# An antibody Fv against a Streptomycetaceae carrier domain protein

Target, a carrier domain-containing protein from Streptomycetaceae: MTPRRRATPEESMHSSRIRTHAQAVWAKVLSTDVDDTTDFFESGGHSFAAMRITVLLDEALQTRTETQLLFDYPLFADYVAALTTSLDAPSLDPADRPQQ

Starting antibody Fv: VH: QVQLQQSDAELVKPGASVKISCKASGYTFTLLNIHWVKQKPEQGLEWIGYILPRNGKTKYNEKFKGKATLTADKSSSTAYMQLNSLTSEDSAVYFCKMRMVGYWGQGTTLTVSS VL: DIVMTQSQKFMSTSLGNRVSVTCKASQNIGNAVAWFQQKPGQSPKTLIYSASKRLSGVPDRFTGSGSGTDFTLTINNVQSEDLAEYFCQQYSNGVPTFGGGTKLEIK

Computed backbone of the complex, before any changes:
């Protein structure tokens, strides 16, 4: 069993809310039950389904996301994680950090 | 800086097997699919398949089922492609690639000499 | 399989010109198209995804256009370093396929 980084309470609640919307939208567009192991393409996904999912999620989450994210992360759990990261853009430029 | 470093060129006999490696750095290896692509000289490119290193899940082009086997080693951040029952038609340059549309490794030339 | 056709195998141009490389899909694929460049003796480099979006670090003289079945990579103000082969790729259904390539020569 691989150790996991423990999520903060805020990260867990935010990611869970995003997951809930994504699950509903994937299930609607793909006409199937969706869980963390669901693969977009194996469930009949294609570029038109990806565009529909993206539009519906942008409406539900009041955001603008790229359809490309779905093609890069076709496994549902990975898509949710990537979407969450995409919506949490950092305010600091990494080049300006004193860290390294 | 994302980097995919592939193993050296191979010269093998027909009927043998070969295992090509692709060592990843500059990103979290377990998060992104590694794709494999075949390029023959003066010919097009063919997608072989991908592997998700986090859980070992693979998807193959039907053309390469039985020919190629994709694996990944999380501890070394290295993806592997094994090619079996080699013939002269398998002589090509093989690339690993991060994501569906992303960064490419430098390629590994395979020559199957009869 | 979705067939990607690049009807021109070779093109020749002069420095500073505009050239267009075309690619046709055998069925409607929306905008799920990428373009990549392969210079002689080198590995491919991805230029464009989603038909028209440039990857970070790709010069803005490279532009992509089209949707559905007809796609174009346009190179404005061609430079000597643009000597390469250019390939399109579709990824609309999780089984990527590639065009046959277009070799660009610079006079």
């Amino acid at each position: 069993m691989t150790p996991r980084r423990r999520a903060t309470p805020e990260e867990s609640m935010h990611s869970s809310r995003i997951r809930t919307h994504a699950q509903a939208v994937w299930a609607k567009v793909l006409s199937t039950d969706v869980d963390d192991t669901t693969d977009f393409f194996e469930s009949g996904g294609h570029s038109f389904a990806a565009m529909r999912i993206t539009v519906l999620l942008d409406e539900a989450l009041q955001t603008r996301t790229e359809t490309q994210l779905l093609f890069d992360y076709p496994l549902f759990a990975d898509y949710v994680a990537a979407l969450t990261t995409s919506l949490d853009a950092p305010s600091l430029d990494p080049a300006d950090r004193p860290q390294q | 800086q994302v980097q995919l470093q592939q193993s050296d060129a191979e010269l093998v006999k027909p009927g043998a097997s070969v295992k090509i490696s692709c060592k990843a750095s500059g990103y979290t290896f377990t998060l992104l699919n590694i794709h494999w692509v075949k390029q023959k000289p003066e010919q097009g490119l063919e997608w072989i398949g991908y592997i998700l290193p986090r859980n070992g899940k693979t998807k193959y082009n039907e053309k390469f089922k039985g020919k190629a086997t994709l694996t990944a080693d999380k501890s070394s951040s290295t993806a592997y492609m094994q090619l079996n029952s080699l013939t002269s038609e398998d002589s090509a340059v093989y690339f690993c690639k991060m994501r569906m549309v992303g960064y490419w490794g430098q390629g590994t030339t395979l020559t199957v000499s009869s | 399989d979705i067939v990607m056709t690049q009807s021109q195998k070779f093109m020749s141009t002069s420095l500073g010109n505009r050239v267009s490389v075309t690619c046709k899909a055998s069925q409607n694929i929306g905008n799920a198209v990428a373009w990549f460049q392969q210079k002689p003796g080198q590995s491919p480099k991805t230029l464009i995804y989603s038909a028209s979006k440039r990857l970070s670090g790709v010069p803005d003289r490279f532009t992509g256009s089209g949707s559905g079945t007809d796609f174009t990579l346009t190179i404005n103000n061609v430079q000597s370093e643009d000597l390469a082969e250019y390939f399109c790729q579709q990824y609309s259904n999780g089984v990527p396929t590639f065009g046959g390539g277009t070799k660009l020569e610079i006079k």

Numbering runs sequentially along each chain. Antibody residues are marked VH or VL, and all others belong to the target. Every structure and outcome here comes from prediction, not from experiment.

The site spans helices and loops, mixing aromatic residues (Phe48, Phe71, Tyr73) with acidic and polar ones. Initially, VH forms salt bridges with Glu42 and Asp78 and rests against Asp72 and Tyr73. VL hydrogen-bonds to Ser47 and Gln68 and forms a salt bridge with Glu66. The starting Fv is the first working design.

## VH Asn33 to Glu and VH Arg54 to Gly

VH Asn33 in CDR-H1 grazes Asp72 and Pro74, while VH Arg54 in CDR-H2 makes the salt bridge to Asp78. The variant is expected to be a much weaker binder, and no reliable complex emerges. Removing a positive charge and adding a negative one probably both clash with the needs of this acidic surface.

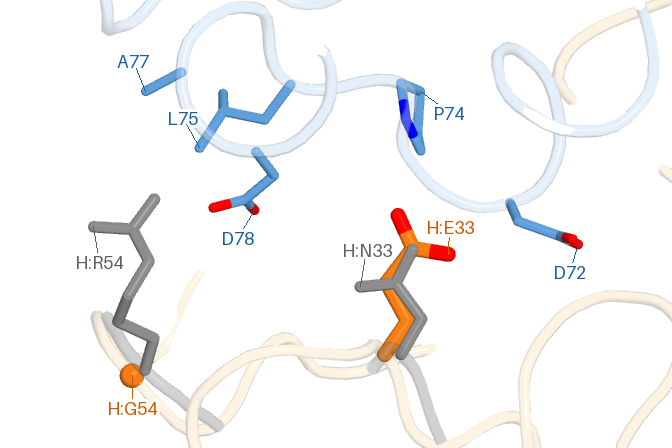
VH Arg54 to Gly and VH Asn33 to Glu, overlaid on the earlier pose near Asp72, Pro74 and Asp78, with old side chains gray, new ones orange and target residues blue. These views use one predicted model apiece and draw its polar contacts as dashes; the discussion ignores those that don't recur across predictions.

## VH Arg54 to Tyr, VL Tyr91 to Val and VL Ser92 to Met

VH Arg54 pairs with Asp78. In CDR-L3, VL Tyr91 hydrogen-bonds to Gln68 and lies against it and Phe71, and VL Ser92 shares a backbone hydrogen bond with Ser47. This combination ranks far worse, with its placement uncertain. Tyrosine cannot supply arginine's charge, and valine lacks tyrosine's ring and hydroxyl, so either loss could contribute.

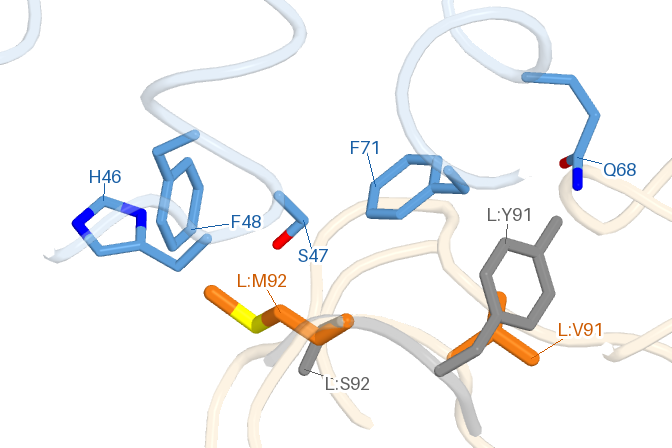
VL Tyr91 to Val and VL Ser92 to Met, overlaid on the earlier pose near Ser47, Gln68 and Phe71.

## VH Tyr50 to Ala, VL Ser50 to Val and VL Gly94 to Phe

VH Tyr50 brushes Asp39 and Pro74, VL Ser50 hydrogen-bonds to Gln68, and VL Gly94 lightly meets Phe41. Together the changes are computed to be strongly unfavorable and leave the binding mode unresolved. A lost hydroxyl beside Gln68 or crowding near Phe41 may be responsible.

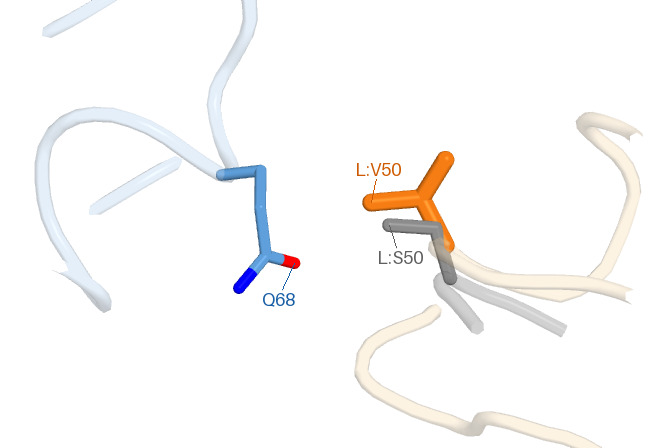
VL Ser50 to Val beside Gln68.

## VH Tyr50 to Phe and VL Ala32 to Pro

VH Tyr50 only skims Asp39 and Pro74, as VL Ala32 does Ser47 and Phe71. The variant ranks about level and is set aside. The Fv shifts: VL Pro32 presses against Ser47 and Phe71, and VH Arg99 reaches Pro94. However, VH Phe50 has no consistent partner, and the links from VH Lys57 to Asp39 and VL Tyr49 to Glu66 lapse. Gains and losses seem to cancel.

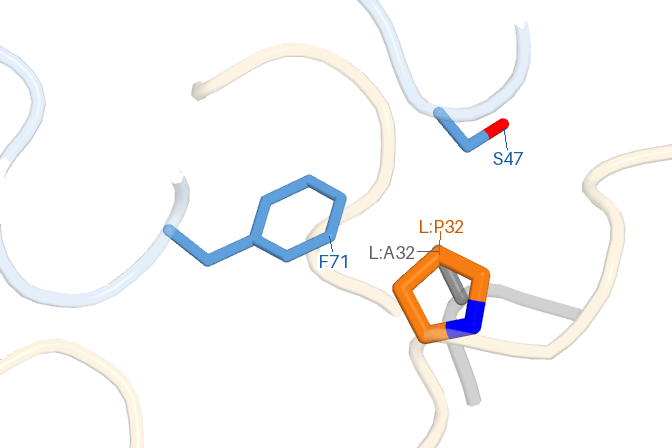
VL Ala32 to Pro beside Ser47 and Phe71.

## VH Met100 to Val

VH Met100 in CDR-H3 sits loosely near Phe41, Phe71 and Asp72. The change is computed to be neutral and is not kept. In a shifted pose, the valine and VL Ala32 contact Phe71, and VH Tyr50 hydrogen-bonds to Asp39. A smaller hydrophobic residue appears to be tolerated here.

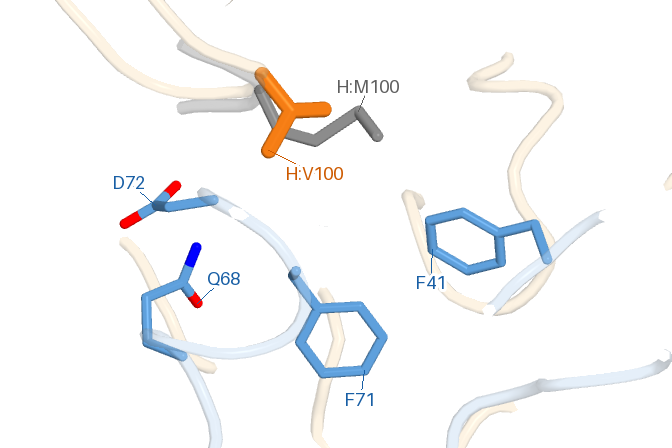
VH Met100 to Val among Phe41, Phe71 and Asp72.

## VH Phe29 to Ser and VL Ser92 to Asp

VH Phe29 has no lasting target contact, and VL Ser92 bonds to Ser47 backbone to backbone. The variant is expected to be a much stronger binder and becomes the working design.

VL Asp92 hydrogen-bonds to both the backbone and side chain of Ser47, while VH Ser29 stays out of contact. VH Tyr50 engages Asp39 and Phe41, and VH Leu52 meets Leu75, although VH Lys57 leaves Asp39 and VL Asn28 leaves Phe48. A carboxylate is a good acceptor for serine's donor groups, but an indirect effect of VH Ser29 on loop shape is also possible.

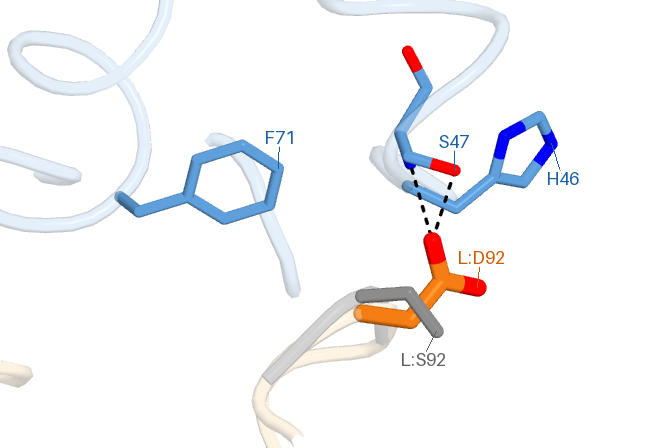
VL Ser92 to Asp beside His46, Ser47 and Phe71.

## VH Leu32 to Ala, VH Arg99 to Pro and VL Tyr91 to Glu

VH Leu32 rests on Tyr73, VH Arg99 on Asp72 and Tyr73, and VL Tyr91 engages Gln68 and Phe71. The result ranks far worse and has no dependable pose. All three replacements remove bulk from beside the target's aromatic rings, and proline may also distort CDR-H3.

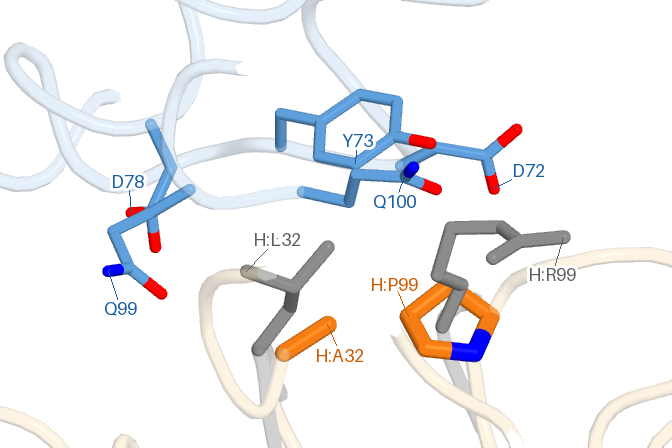
VH Arg99 to Pro and VH Leu32 to Ala, overlaid on the earlier pose near Asp72 and Tyr73.

## VH Arg99 to His and VL Gly94 to Arg

VH Arg99 lies along Asp72 and Tyr73, and VL Gly94 just reaches Phe41. A much weaker binder is expected, with no clear docking position. Histidine is shorter than arginine and mostly uncharged, so it may suit Asp72 less well. Alternatively, there may be little room for a large side chain at VL 94.

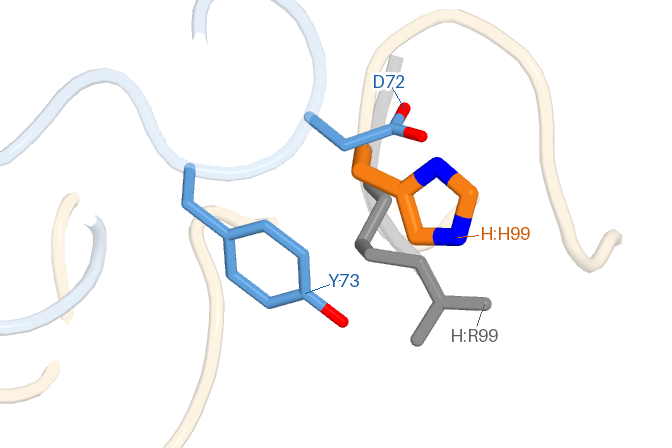
VH Arg99 to His, overlaid on the earlier pose near Asp72 and Tyr73.

## VH Ser29 to Phe, VH Arg99 to Gly and VL Asp92 to Ser

VH Ser29 has no regular partner, VH Arg99 contacts Asp72 and Tyr73, and VL Asp92 bonds to Ser47. The set is computed to be highly unfavorable, and the Fv cannot be placed reliably. This is the starting sequence with only VH Arg99 replaced. Since the start has a defined interface, that arginine probably helps hold the complex together.

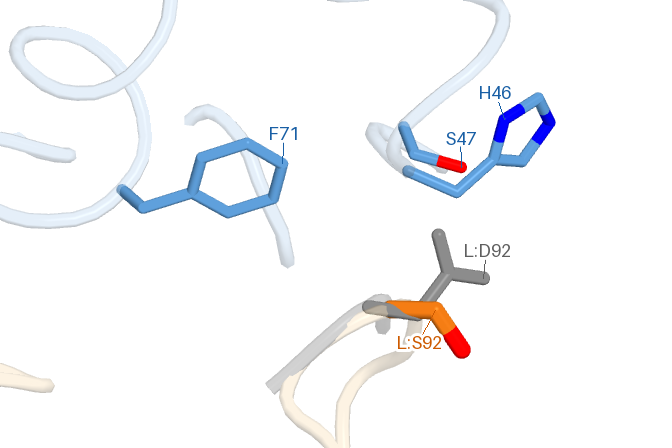
VL Asp92 to Ser, overlaid on the earlier pose near His46, Ser47 and Phe71.

## VL Leu55 to Phe

VL Leu55 in CDR-L2 makes no persistent contact with the target. The variant ranks better and is carried forward. The phenylalanine makes none either, so the contacts do not explain the gain.

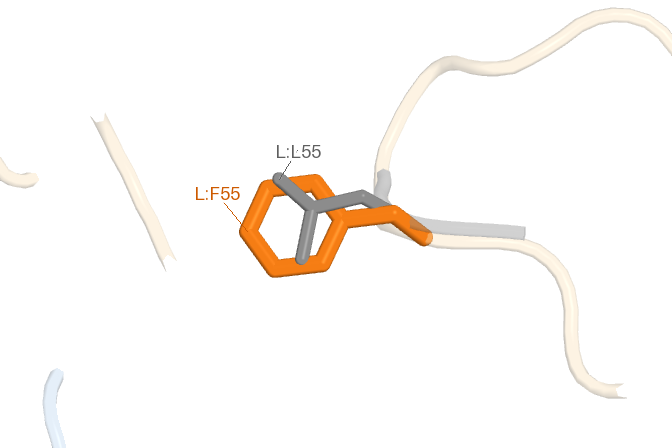
VL Leu55 to Phe, with no target residue close enough to draw.

## VH Pro53 to Leu, VL Gly30 to Leu and VL Ser52 to Thr

Of these positions, only VL Gly30 in CDR-L1 meets the target, faintly, at Ser47. The changes are computed to be favorable, and all three join the working design.

VL Leu30 now nestles against Ser47, Phe48 and Met51, while the other two remain out of contact. VH Leu31 also gains Ala81 and Ala82, and VH Lys59 gains Phe41. Covering the nonpolar Phe48 and Met51 with leucine is a plausible benefit, though it is not tested alone.

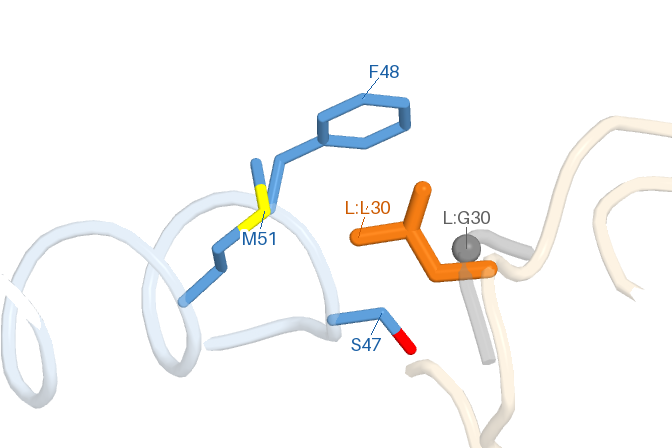
VL Gly30 to Leu beside Ser47, Phe48 and Met51.

## VL Asp92 to Ser

VL Asp92 holds Ser47 through both its backbone and its side chain. Restoring serine leaves the ranking essentially unchanged, and aspartate stays. Only the bond between backbones survives. The carboxylate thus seems dispensable in this background, which cautions against crediting it alone with the earlier large gain.

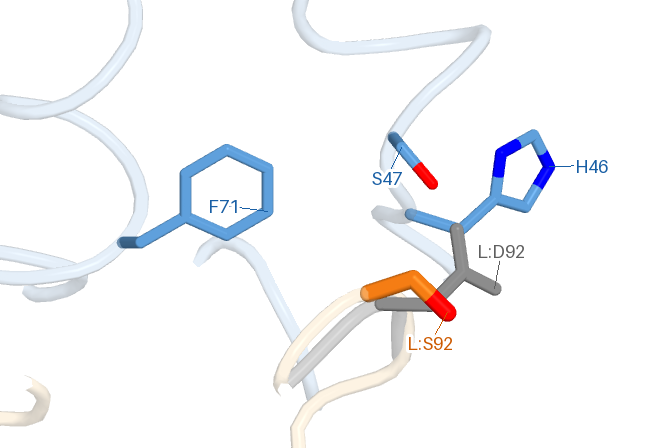
VL Asp92 to Ser beside His46, Ser47 and Phe71.

## VH Gly26 to Phe

VH Gly26 in CDR-H1 does not engage the target. Similar binding is expected, and glycine is retained. The added ring finds no partner, which likely explains the lack of effect.

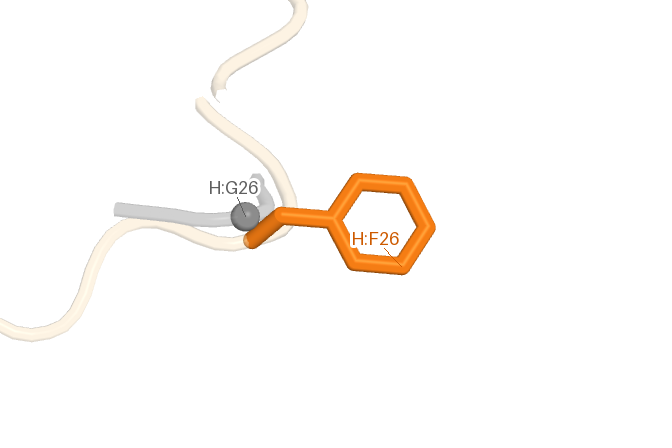
VH Gly26 to Phe, with no target residue in drawing range.

## VL Ile29 to Val

VL Ile29 hydrogen-bonds to Ser47 through its backbone. The variant ranks about the same and is not adopted. Valine keeps that bond, though neighboring VL Asn28 loses its contact with Phe48, regained by this stage. A backbone interaction presumably tolerates such a conservative change.

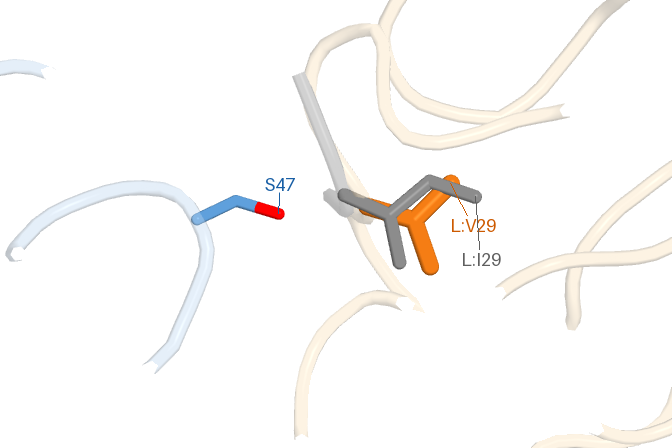
VL Ile29 to Val beside Ser47.

## VL Leu30 to Phe, VL Tyr91 to Ser and VL Asn93 to Arg

VL Leu30 covers Ser47, Phe48 and Met51, VL Tyr91 engages Gln68 and Phe71, and VL Asn93 grazes Phe41, Gly45 and His46. This variant is expected to be a weaker binder and is dropped.

VL Phe30 misses Phe48, VL Ser91 gives up Gln68 and only brushes Phe41 and Phe71, and VL Arg93 leans on His46. VH also loses packing on Phe41 and Pro74. New interactions, including a salt bridge from VH Arg99 to Asp72, apparently cannot offset the reduced cover of aromatic residues.

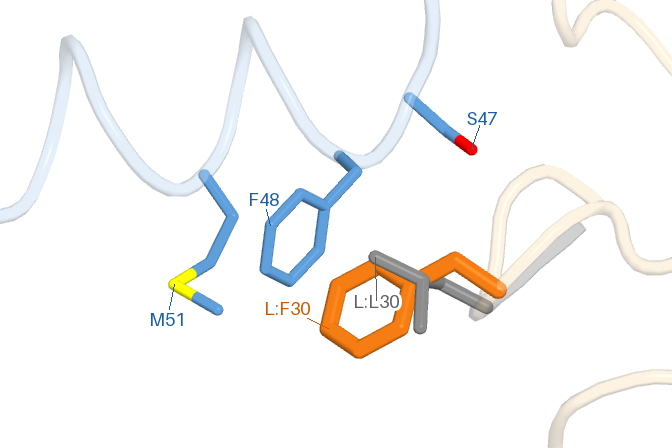
VL Leu30 to Phe beside Ser47, Phe48 and Met51.

## VH Leu31 to Phe and VL Asp92 to Asn

VH Leu31 contacts Tyr73, Asp78, Ala81 and Ala82, and VL Asp92 bonds to Ser47. The pair is computed to make little difference and is not kept. VH Phe31 preserves those contacts and adds Pro94, while VL Asn92 retains the hydrogen bonds. Negative charge at VL 92 appears unnecessary.

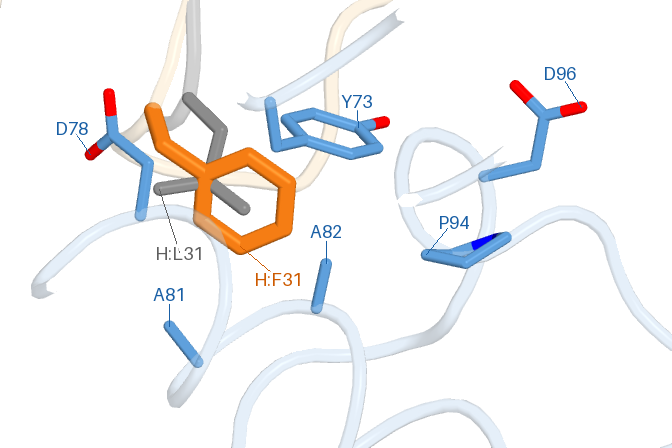
VH Leu31 to Phe near Tyr73, Asp78, Ala81, Ala82 and Pro94.

## VH Asn33 to Lys, VH Met100 to Trp and VL Asp92 to Leu

In the working design, VH Asn33 hydrogen-bonds to the Asp72 backbone. VH Met100 rests on Phe41 and bonds to Asp72 through its own backbone, and VL Asp92 holds Ser47. The variant ranks far worse, without a trustworthy pose. Lysine and tryptophan may overcrowd the region around Asp72, and leucine offers Ser47 no polar side chain.

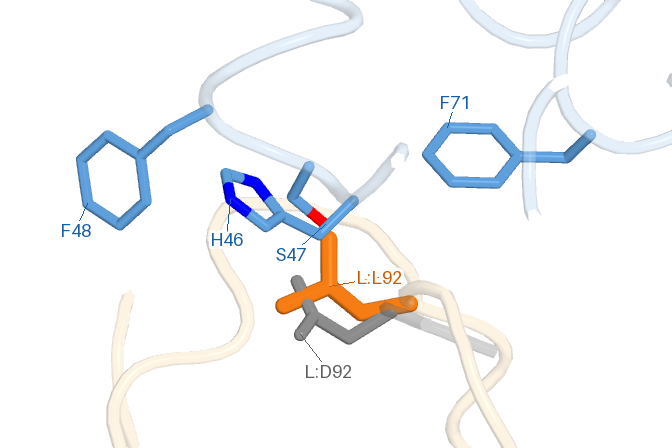
VL Asp92 to Leu, overlaid on the earlier pose near His46, Ser47 and Phe48.

## The resulting design and what the target favors

The best design carries VH Phe29 to Ser and Pro53 to Leu, with VL Gly30 to Leu, Ser52 to Thr, Leu55 to Phe and Ser92 to Asp. It ranks far better than the start, and its interface is predicted with confidence.

Final sequence: VH: QVQLQQSDAELVKPGASVKISCKASGYTSTLLNIHWVKQKPEQGLEWIGYILLRNGKTKYNEKFKGKATLTADKSSSTAYMQLNSLTSEDSAVYFCKMRMVGYWGQGTTLTVSS VL: DIVMTQSQKFMSTSLGNRVSVTCKASQNILNAVAWFQQKPGQSPKTLIYSATKRFSGVPDRFTGSGSGTDFTLTINNVQSEDLAEYFCQQYDNGVPTFGGGTKLEIK

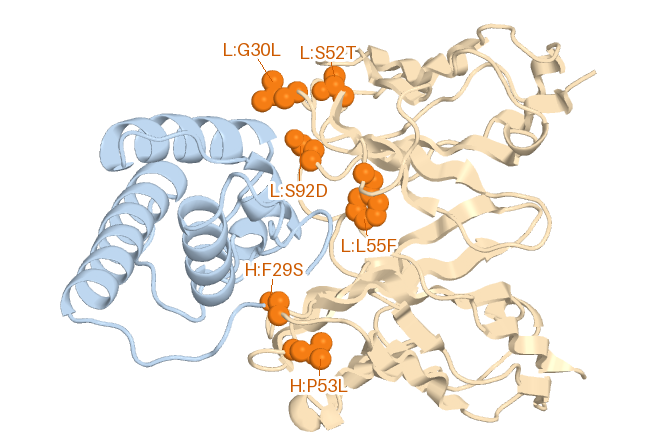
The final complex, with the target pale blue, the Fv pale orange and side chains that differ from the start as orange spheres.

The predictions favor long, basic VH side chains facing the acidic residues: VH Arg54 at Asp78, VH Lys57 at Glu42, and VH Arg99 along Asp72 and Tyr73. Around them, VH Asn33 and the CDR-H3 backbone hydrogen-bond to Asp72, and VH Tyr50 bridges Asp39 and Phe41. Hydrophobic residues suit VH 31 (leucine or phenylalanine), VH 52 (leucine) and VH 100 (methionine or valine).

In VL, they favor Tyr91 against Gln68 and Phe71, Ser50 as a second partner for Gln68, and leucine at position 30 over Phe48 and Met51. Ser47 is held by the backbones of VL 29 and VL 92, with the small polar residues aspartate, asparagine and serine all acceptable at the latter. Positions outside the interface can also count, as VL Phe55 shows.

The predictions argue against replacing VH Arg54, VH Arg99 or VL Tyr91, and against charge at VH 33, tryptophan at VH 100 or bulk at VL 92 and VL 94. These warnings come from combined changes, so the part each position plays remains an inference.